# Designing a minibinder for ThiS

The target is the thiamine biosynthesis protein ThiS from the TACK group.

Target sequence: MHIKFKLYFASFLPMPAKRNVKVKVVFWDGRKEEIIVSARTRIMDILKKYNLNLEAVLCLLNSQLVTEDEEIVENSELKILSVVSGG

Starting binder sequence: PPSYEGLSPEERELAETPPGRMAANQLENFIARIQRLHPNVSPERLARRTDRGAEAIIREMEFNPQQAEVVRKMARNMRDEAVRRVRAAQ

Predicted structure:
Amino acid sequence: MHIKFKLYFASFLPMPAKRNVKVKVVFWDGRKEEIIVSARTRIMDILKKYNLNLEAVLCLLNSQLVTEDEEIVENSELKILSVVSGG
Amino acid sequence: PPSYEGLSPEERELAETPPGRMAANQLENFIARIQRLHPNVSPERLARRTDRGAEAIIREMEFNPQQAEVVRKMARNMRDEAVRRVRAAQ
């Protein structure tokens, strides 16, 4: 009987809460953008959306130095610093 | 702490202020995340990212020249230790 099995899995897999967050993106040249992303979006995903080389930037999330693997979990400011001079 | 190596008494005092401790904690956490998430990082890249991380903190926290020099010295000490560990593992 597969009905019990289906009901068992459905009741044990809570629906994930859909949650969006606002991110103020501040670029090294002074550009500012406000974007909306899903909660737990990684900074690397945002950098890829902007076609930025992950090895050419450093990121501050709410003034904290973080790596590109950091997840956005709340409304935040993401400051992207360029390492243009060959770092 | 090892990050204080080579600091004068005045520089240690600056390192122990709340902003100095925050900068040190941020650098330590940043280096640790790099090593954990990128275990194949080259010593040169780890050093560059650490040094640039220190400059980002200095800019973000608007440190004066004396505070900035302390952060740079601590970053150098932390960088050299992290680089030693990476080279030892190769």

All structures and effects described here come from a structural model, so they are plausible predictions that no experiment has checked.

## Along binder helix 3

Q: Binder E60 lies against target L60 and S63, hydrogen bonds to S63 and forms a salt bridge with K79. What does E60I do?

A: It is predicted to be tolerated. Isoleucine rests against target K79 and L81, so nonpolar contact may make up for the lost polar bonds. Binder R59 gains a hydrogen bond to the backbone of target S82, while binder R33 leaves target T67. The starting design remains the parent sequence, the best so far and the basis of the next mutant.

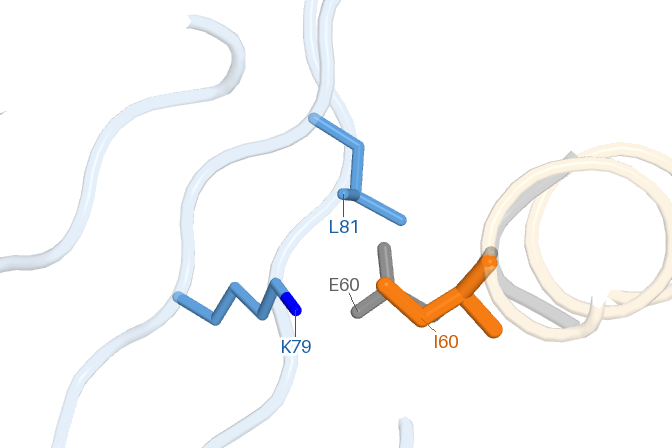
E60I near target K79 and L81, with the old binder overlaid on the new pose, the old side chain gray, the new one orange and target residues blue. Throughout, dashed lines are the polar contacts of just the one model drawn; the discussion ignores those that don't recur across predictions.

Q: Binder G53 only grazes target L58 and L65. What happens with G53E?

A: Computed binding goes down, and the model cannot place the mutant reliably. Glycine probably lets the helix approach these leucines closely, leaving little room for a side chain.

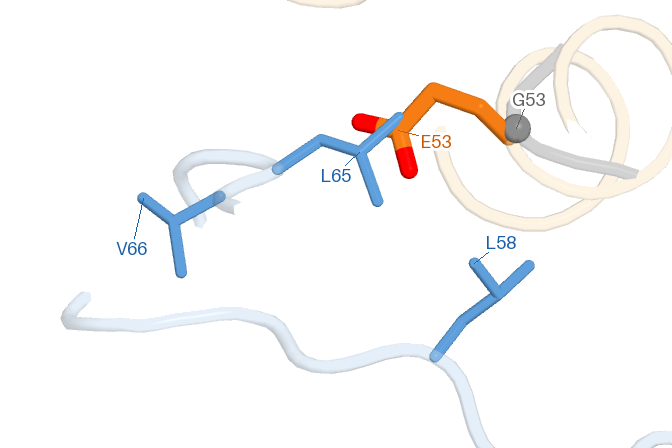
G53E overlaid on the parent's pose, with target L58, L65 and V66.

Q: Binder R49 forms a salt bridge with target E68. How does R49K fare?

A: Predicted binding is about the same, and the parent sequence stays. Lysine keeps the bridge, suggesting that either positive side chain can serve. Elsewhere, binder R33 loses contact with target T67.

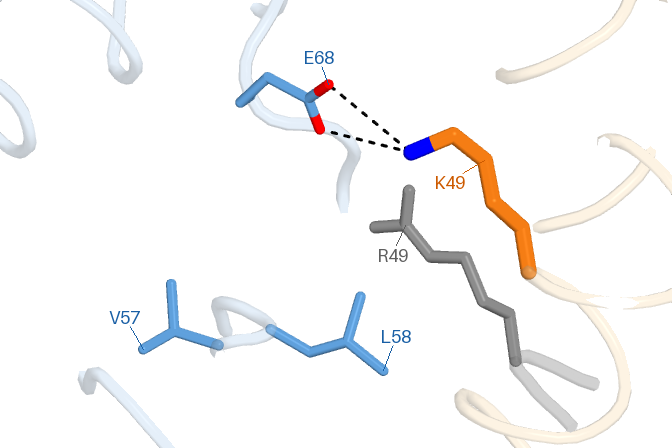
R49K with target V57, L58 and E68.

## Charged positions on helices 2 and 3

Q: On helix 2, binder R33 leans on target T67 and forms a salt bridge with E70. What follows from R33A?

A: Computed binding goes up sharply, and this mutant becomes the parent sequence. Alanine only brushes target T67, so new contacts do not explain the gain. The long arginine may have cost more to accommodate than its salt bridge returned.

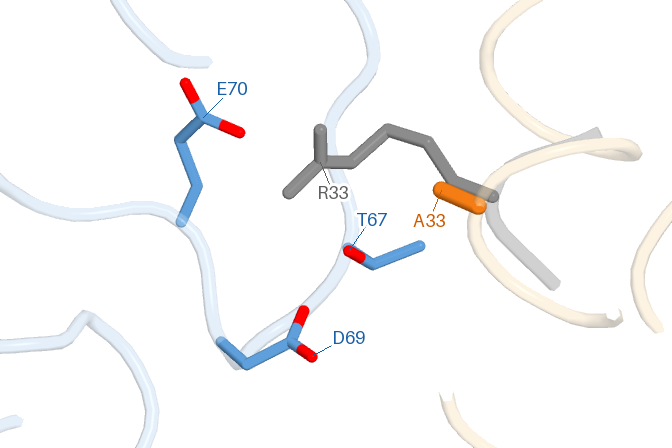
R33A with target T67, D69 and E70.

Q: What does R49M do at the binder arginine that pairs with target E68?

A: It is predicted to be severely damaging, and no dependable binding arrangement emerges. Methionine is long but neutral. Since lysine is tolerated here, positive charge appears to be what matters.

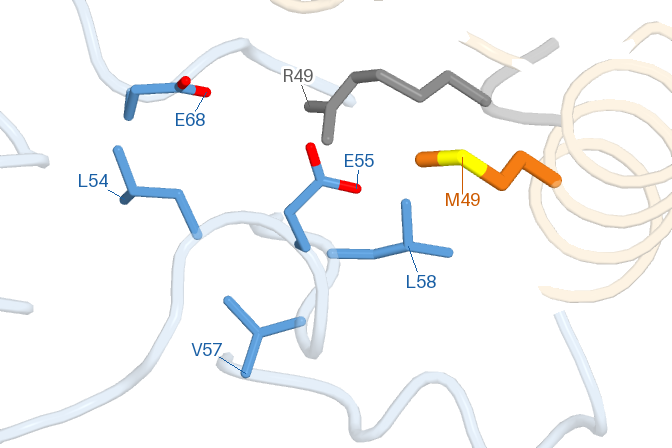
R49M with target L54, E55, V57, L58 and E68.

Q: Binder R59, on helix 3, makes only glancing contact with target L81. What comes of reversing its charge with R59E?

A: Predicted binding is stronger, and R59E joins R33A in the parent sequence. The glutamate has no consistent target partner in this mutant, but binder R52 gains a hydrogen bond to the backbone of target S82. The benefit may be indirect, through local charge balance or the seating of the helix.

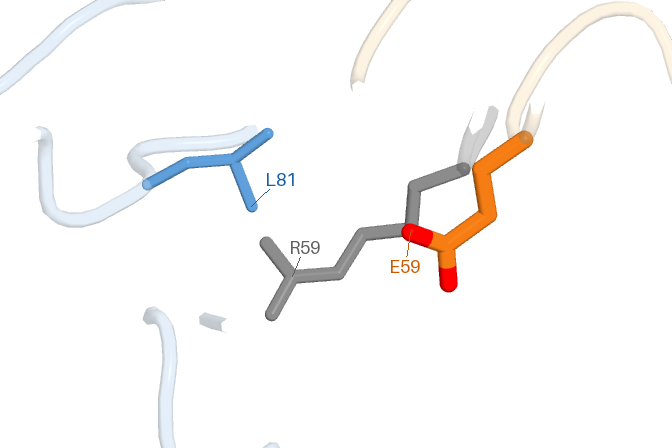
R59E with target L81.

Q: Binder E60 still touches target L60, hydrogen bonds to S63 and pairs with K79, and it also sits near the like charge of target E77. What is the effect of E60Q?

A: Computed binding goes down steeply. Glutamine keeps the contacts with target L60 and S63, including the hydrogen bond, but loses K79. Removing the repulsion from E77 apparently cannot compensate for leaving that lysine unengaged.

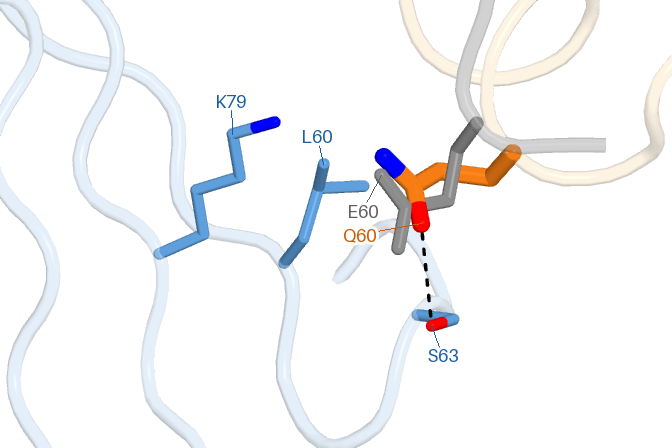
E60Q with target L60, S63 and K79.

Q: Starting from the same glutamate and its contacts with target L60, S63 and K79, how does E60H fare?

A: It is predicted to be advantageous, and the parent sequence now carries R33A+R59E+E60H. Histidine lies against target L60 and S63 and hydrogen bonds to S63 and K79. It probably helps by engaging K79, as glutamate and isoleucine also do, while keeping the S63 bond and placing no negative charge near E77.

Other shifts may contribute. Binder Q26 gains a hydrogen bond to the backbone of target S63, binder R48 pairs with target E55, and binder H38 moves its hydrogen bond from target E68 to D69. Binder A33 and R36 lose their respective contacts with target T67 and D69.

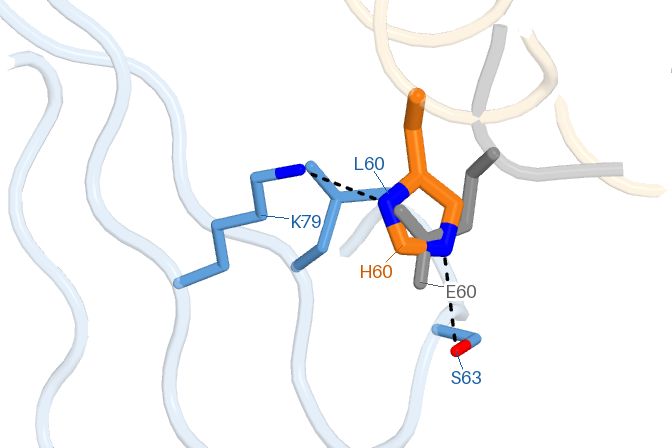
E60H with target L60, S63 and K79.

## Helix 3 and the loop before it

Q: Binder A56 sits against L58 on a target strand. What happens when A56L enlarges it?

A: Predicted binding is much weaker, and the mutant's position on the target becomes uncertain. Although the surroundings are hydrophobic, the space seems to fit a methyl group and not a leucine.

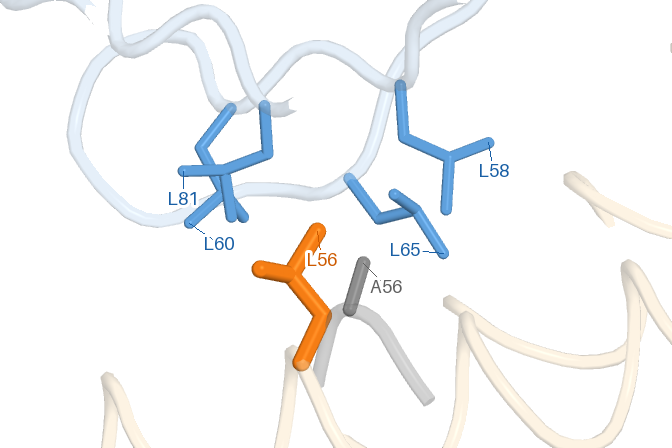
A56L with target L58, L60, L65 and L81.

Q: Binder H38, in the loop, hydrogen bonds to target D69. What does H38N change?

A: Computed binding goes down. Asparagine keeps that bond, binder R36 and L37 gain contacts with target E70, and binder R45 gains a salt bridge with target E68. These contacts do not account for the decline.

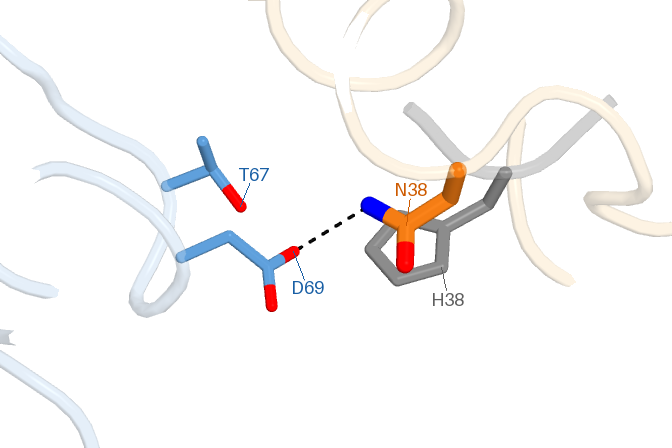
H38N with target T67 and D69.

Q: Binder R48 forms a salt bridge with E55 on a target helix. How does R48M compare?

A: This mutation is predicted to be highly damaging. Methionine finds no lasting target contact, and binder R52 comes away from target L58. The likely cause is the loss of a positive partner for E55.

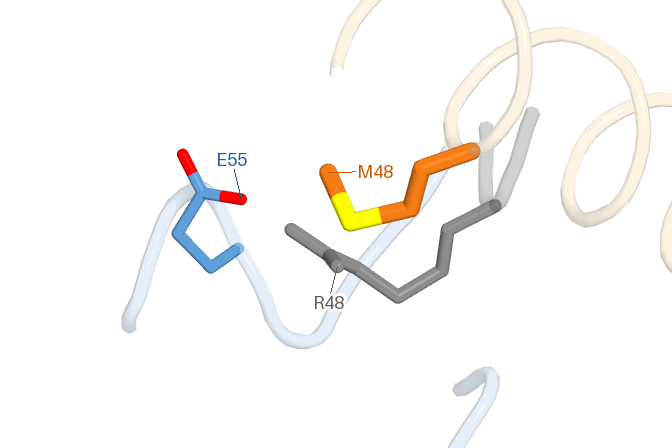
R48M with target E55.

## The target-facing sides of helices 2 and 3

Q: Binder F30, on helix 2, covers target loop residues L65, V66 and T67. What results from F30I?

A: Computed binding goes far down, and the model settles on no reliable complex. Isoleucine is hydrophobic too, but its branched shape probably cannot reproduce the reach and flat surface of the ring.

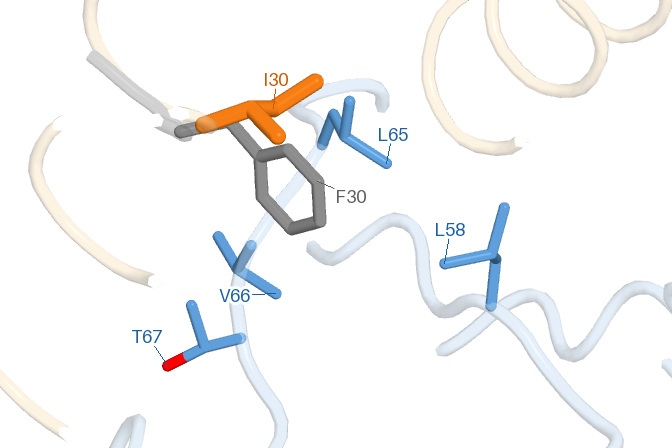
F30I overlaid on the parent's pose, with target L58, L65, V66 and T67.

Q: What about F30V, at the same binder ring over target L65, V66 and T67?

A: Predicted binding is much weaker, with no trustworthy placement of the binder. Valine is smaller still and would presumably leave much of this loop uncovered.

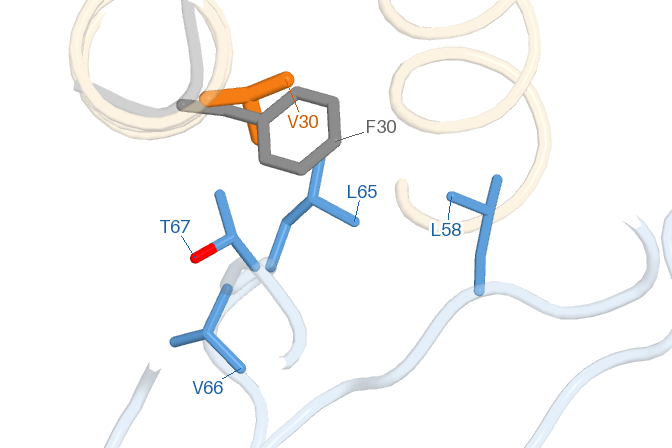
F30V overlaid on the parent's pose, with target L58, L65, V66 and T67.

Q: Binder R52, on helix 3, lies along target L58 and V83 and hydrogen bonds to the backbone of E55. What does R52V do?

A: It is predicted to be very damaging. Valine retains only target L58, suggesting that this site needs arginine's length and polar tip. The surrounding contacts also rearrange: binder Q26 loses its bond to target S63, binder R48 parts from target E55, and binder H38 switches from target D69 to E68. Binder A33 and R36 regain target T67 and D69, respectively.

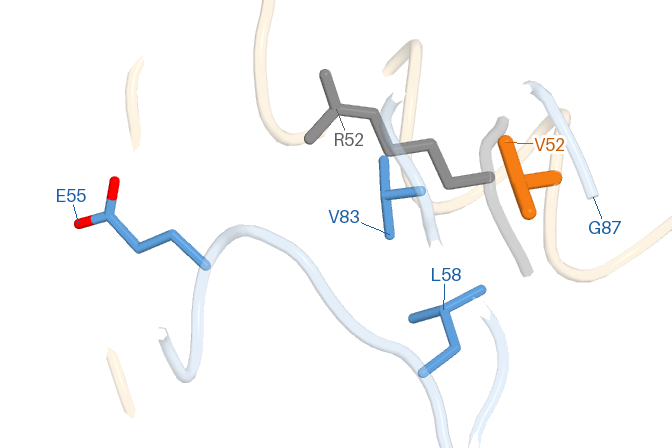
R52V with target E55, L58, V83 and G87.

Q: Binder I57, also on helix 3, rests against target L65. How does I57F fare?

A: Computed binding goes down a long way, and the bound arrangement is uncertain. An aromatic ring is probably too bulky where the helix runs this close to the target.

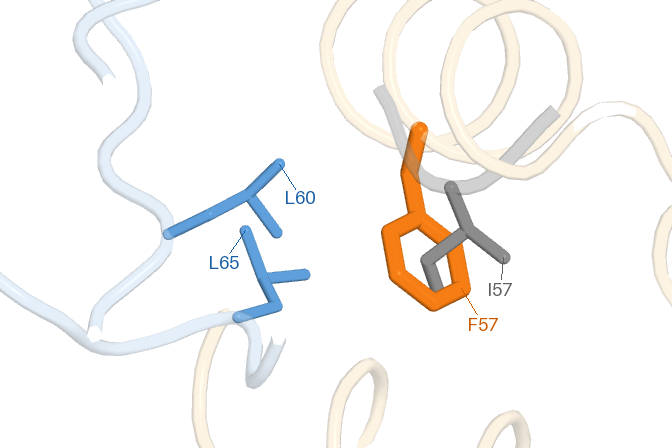
I57F with target L60 and L65.

Q: What happens when F30P replaces the binder ring that contacts target L65, V66 and T67?

A: The mutation is predicted to be severely damaging, and the model finds no convincing fit. Like isoleucine and valine, proline lacks the aromatic surface. It may also distort helix 2, since it cannot donate a backbone hydrogen bond.

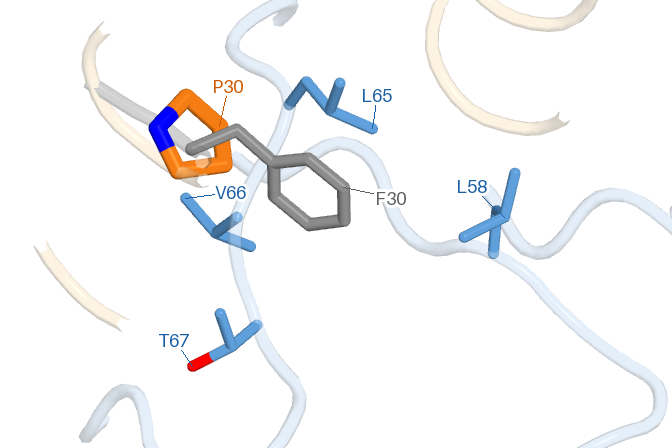
F30P overlaid on the parent's pose, with target L58, L65, V66 and T67.

Q: Binder R45, early in helix 3, forms a salt bridge with target E55. What is the effect of R45E?

A: Predicted binding is far weaker. Glutamate makes no persistent target contact, and binder H60 loses both its hydrogen bond and its packing with target S63. Repulsion from the acidic patch plausibly shifts the whole helix.

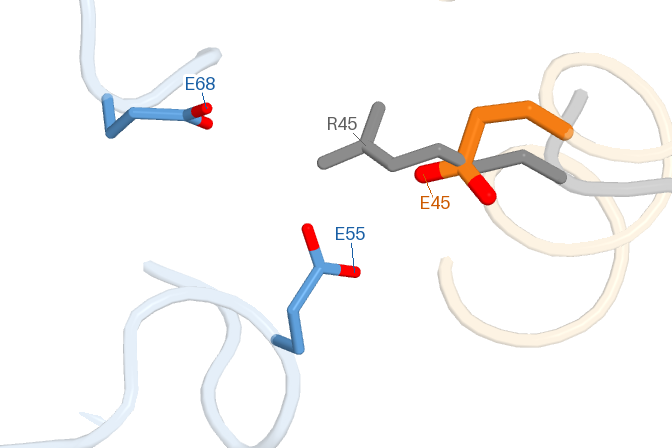
R45E with target E55 and E68.

Q: Binder Q26, on helix 2, touches target Q64 and hydrogen bonds to the backbone of S63 and L65. What comes of Q26M?

A: Computed binding goes down markedly. Methionine merely skims target L60, S63 and L65. Binder F30, L37 and R48 lose their respective contacts with target T67, D69 and E55, although binder R52 gains a salt bridge with E55. The glutamine amide likely holds the binder in register with the loop, which a nonpolar chain of similar length cannot do.

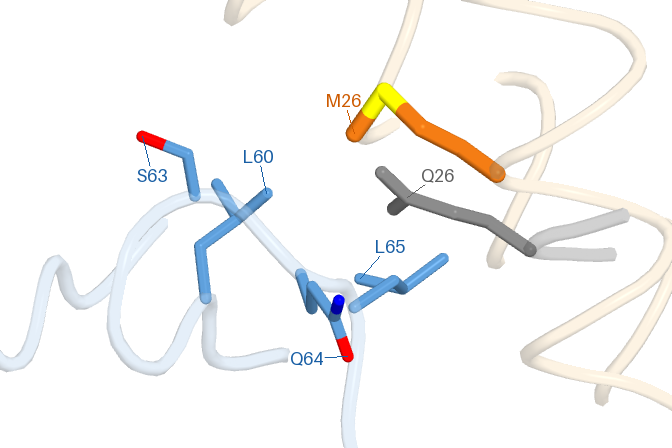
Q26M with target L60, S63, Q64 and L65.

Q: Binder G53 is in faint contact with target L58 and L65. How does G53V fare?

A: It is predicted to be highly damaging, leaving no well-defined complex. Both nonpolar valine and charged glutamate do poorly here, which points to lack of space as the shared problem.

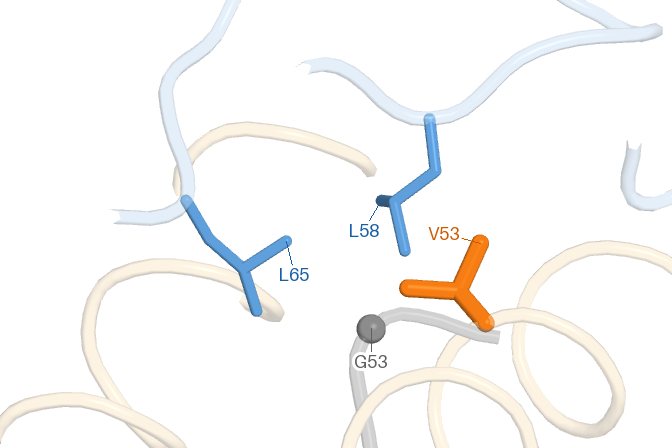
G53V with target L58 and L65.

## The interface as a whole

The best design in the series is R33A+R59E+E60H. Its predicted binding is much stronger than that of the starting design, and its interface is modelled with confidence.

Final binder sequence: PPSYEGLSPEERELAETPPGRMAANQLENFIAAIQRLHPNVSPERLARRTDRGAEAIIEHMEFNPQQAEVVRKMARNMRDEAVRRVRAAQ

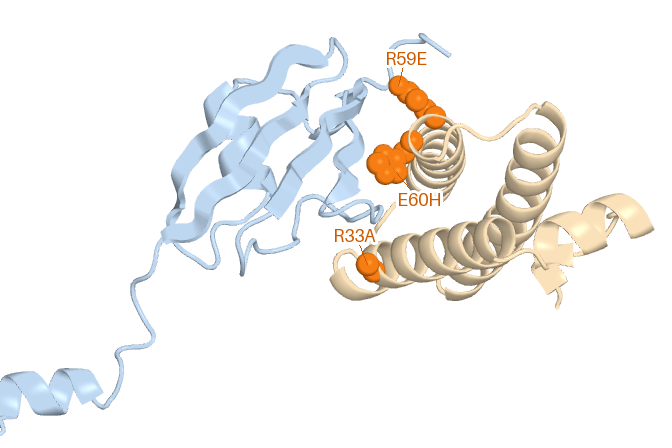
The final complex, with the target pale blue, the binder pale orange and side chains that differ from the start shown as orange spheres.

The predictions favor a close fit over target L58 and L65 and the adjoining loop. On binder helix 2, that means an aromatic F30 and a Q26 amide that bonds to the target's backbone. On helix 3, it means very small residues at G53 and A56, an aliphatic I57, and a long R52 that reaches target L58, V83 and the E55 backbone.

Around this core, they favor positive charges at binder positions 45, 48 and 49, facing target E55 and E68, with lysine acceptable at 49. Among the residues tried, histidine is preferred at binder position 60, beside target S63 and K79, and at 38, where it joins binder L37 against target D69. Alanine at binder position 33 and glutamate at 59, which touches target L81 in the final model, are both preferred to arginine, for less certain reasons.

The changes to avoid, according to the predictions, are added bulk at binder positions 53, 56 and 57, loss of the F30 ring or Q26 amide, shortening of R52, and removal or reversal of the positive charges facing target E55 and E68.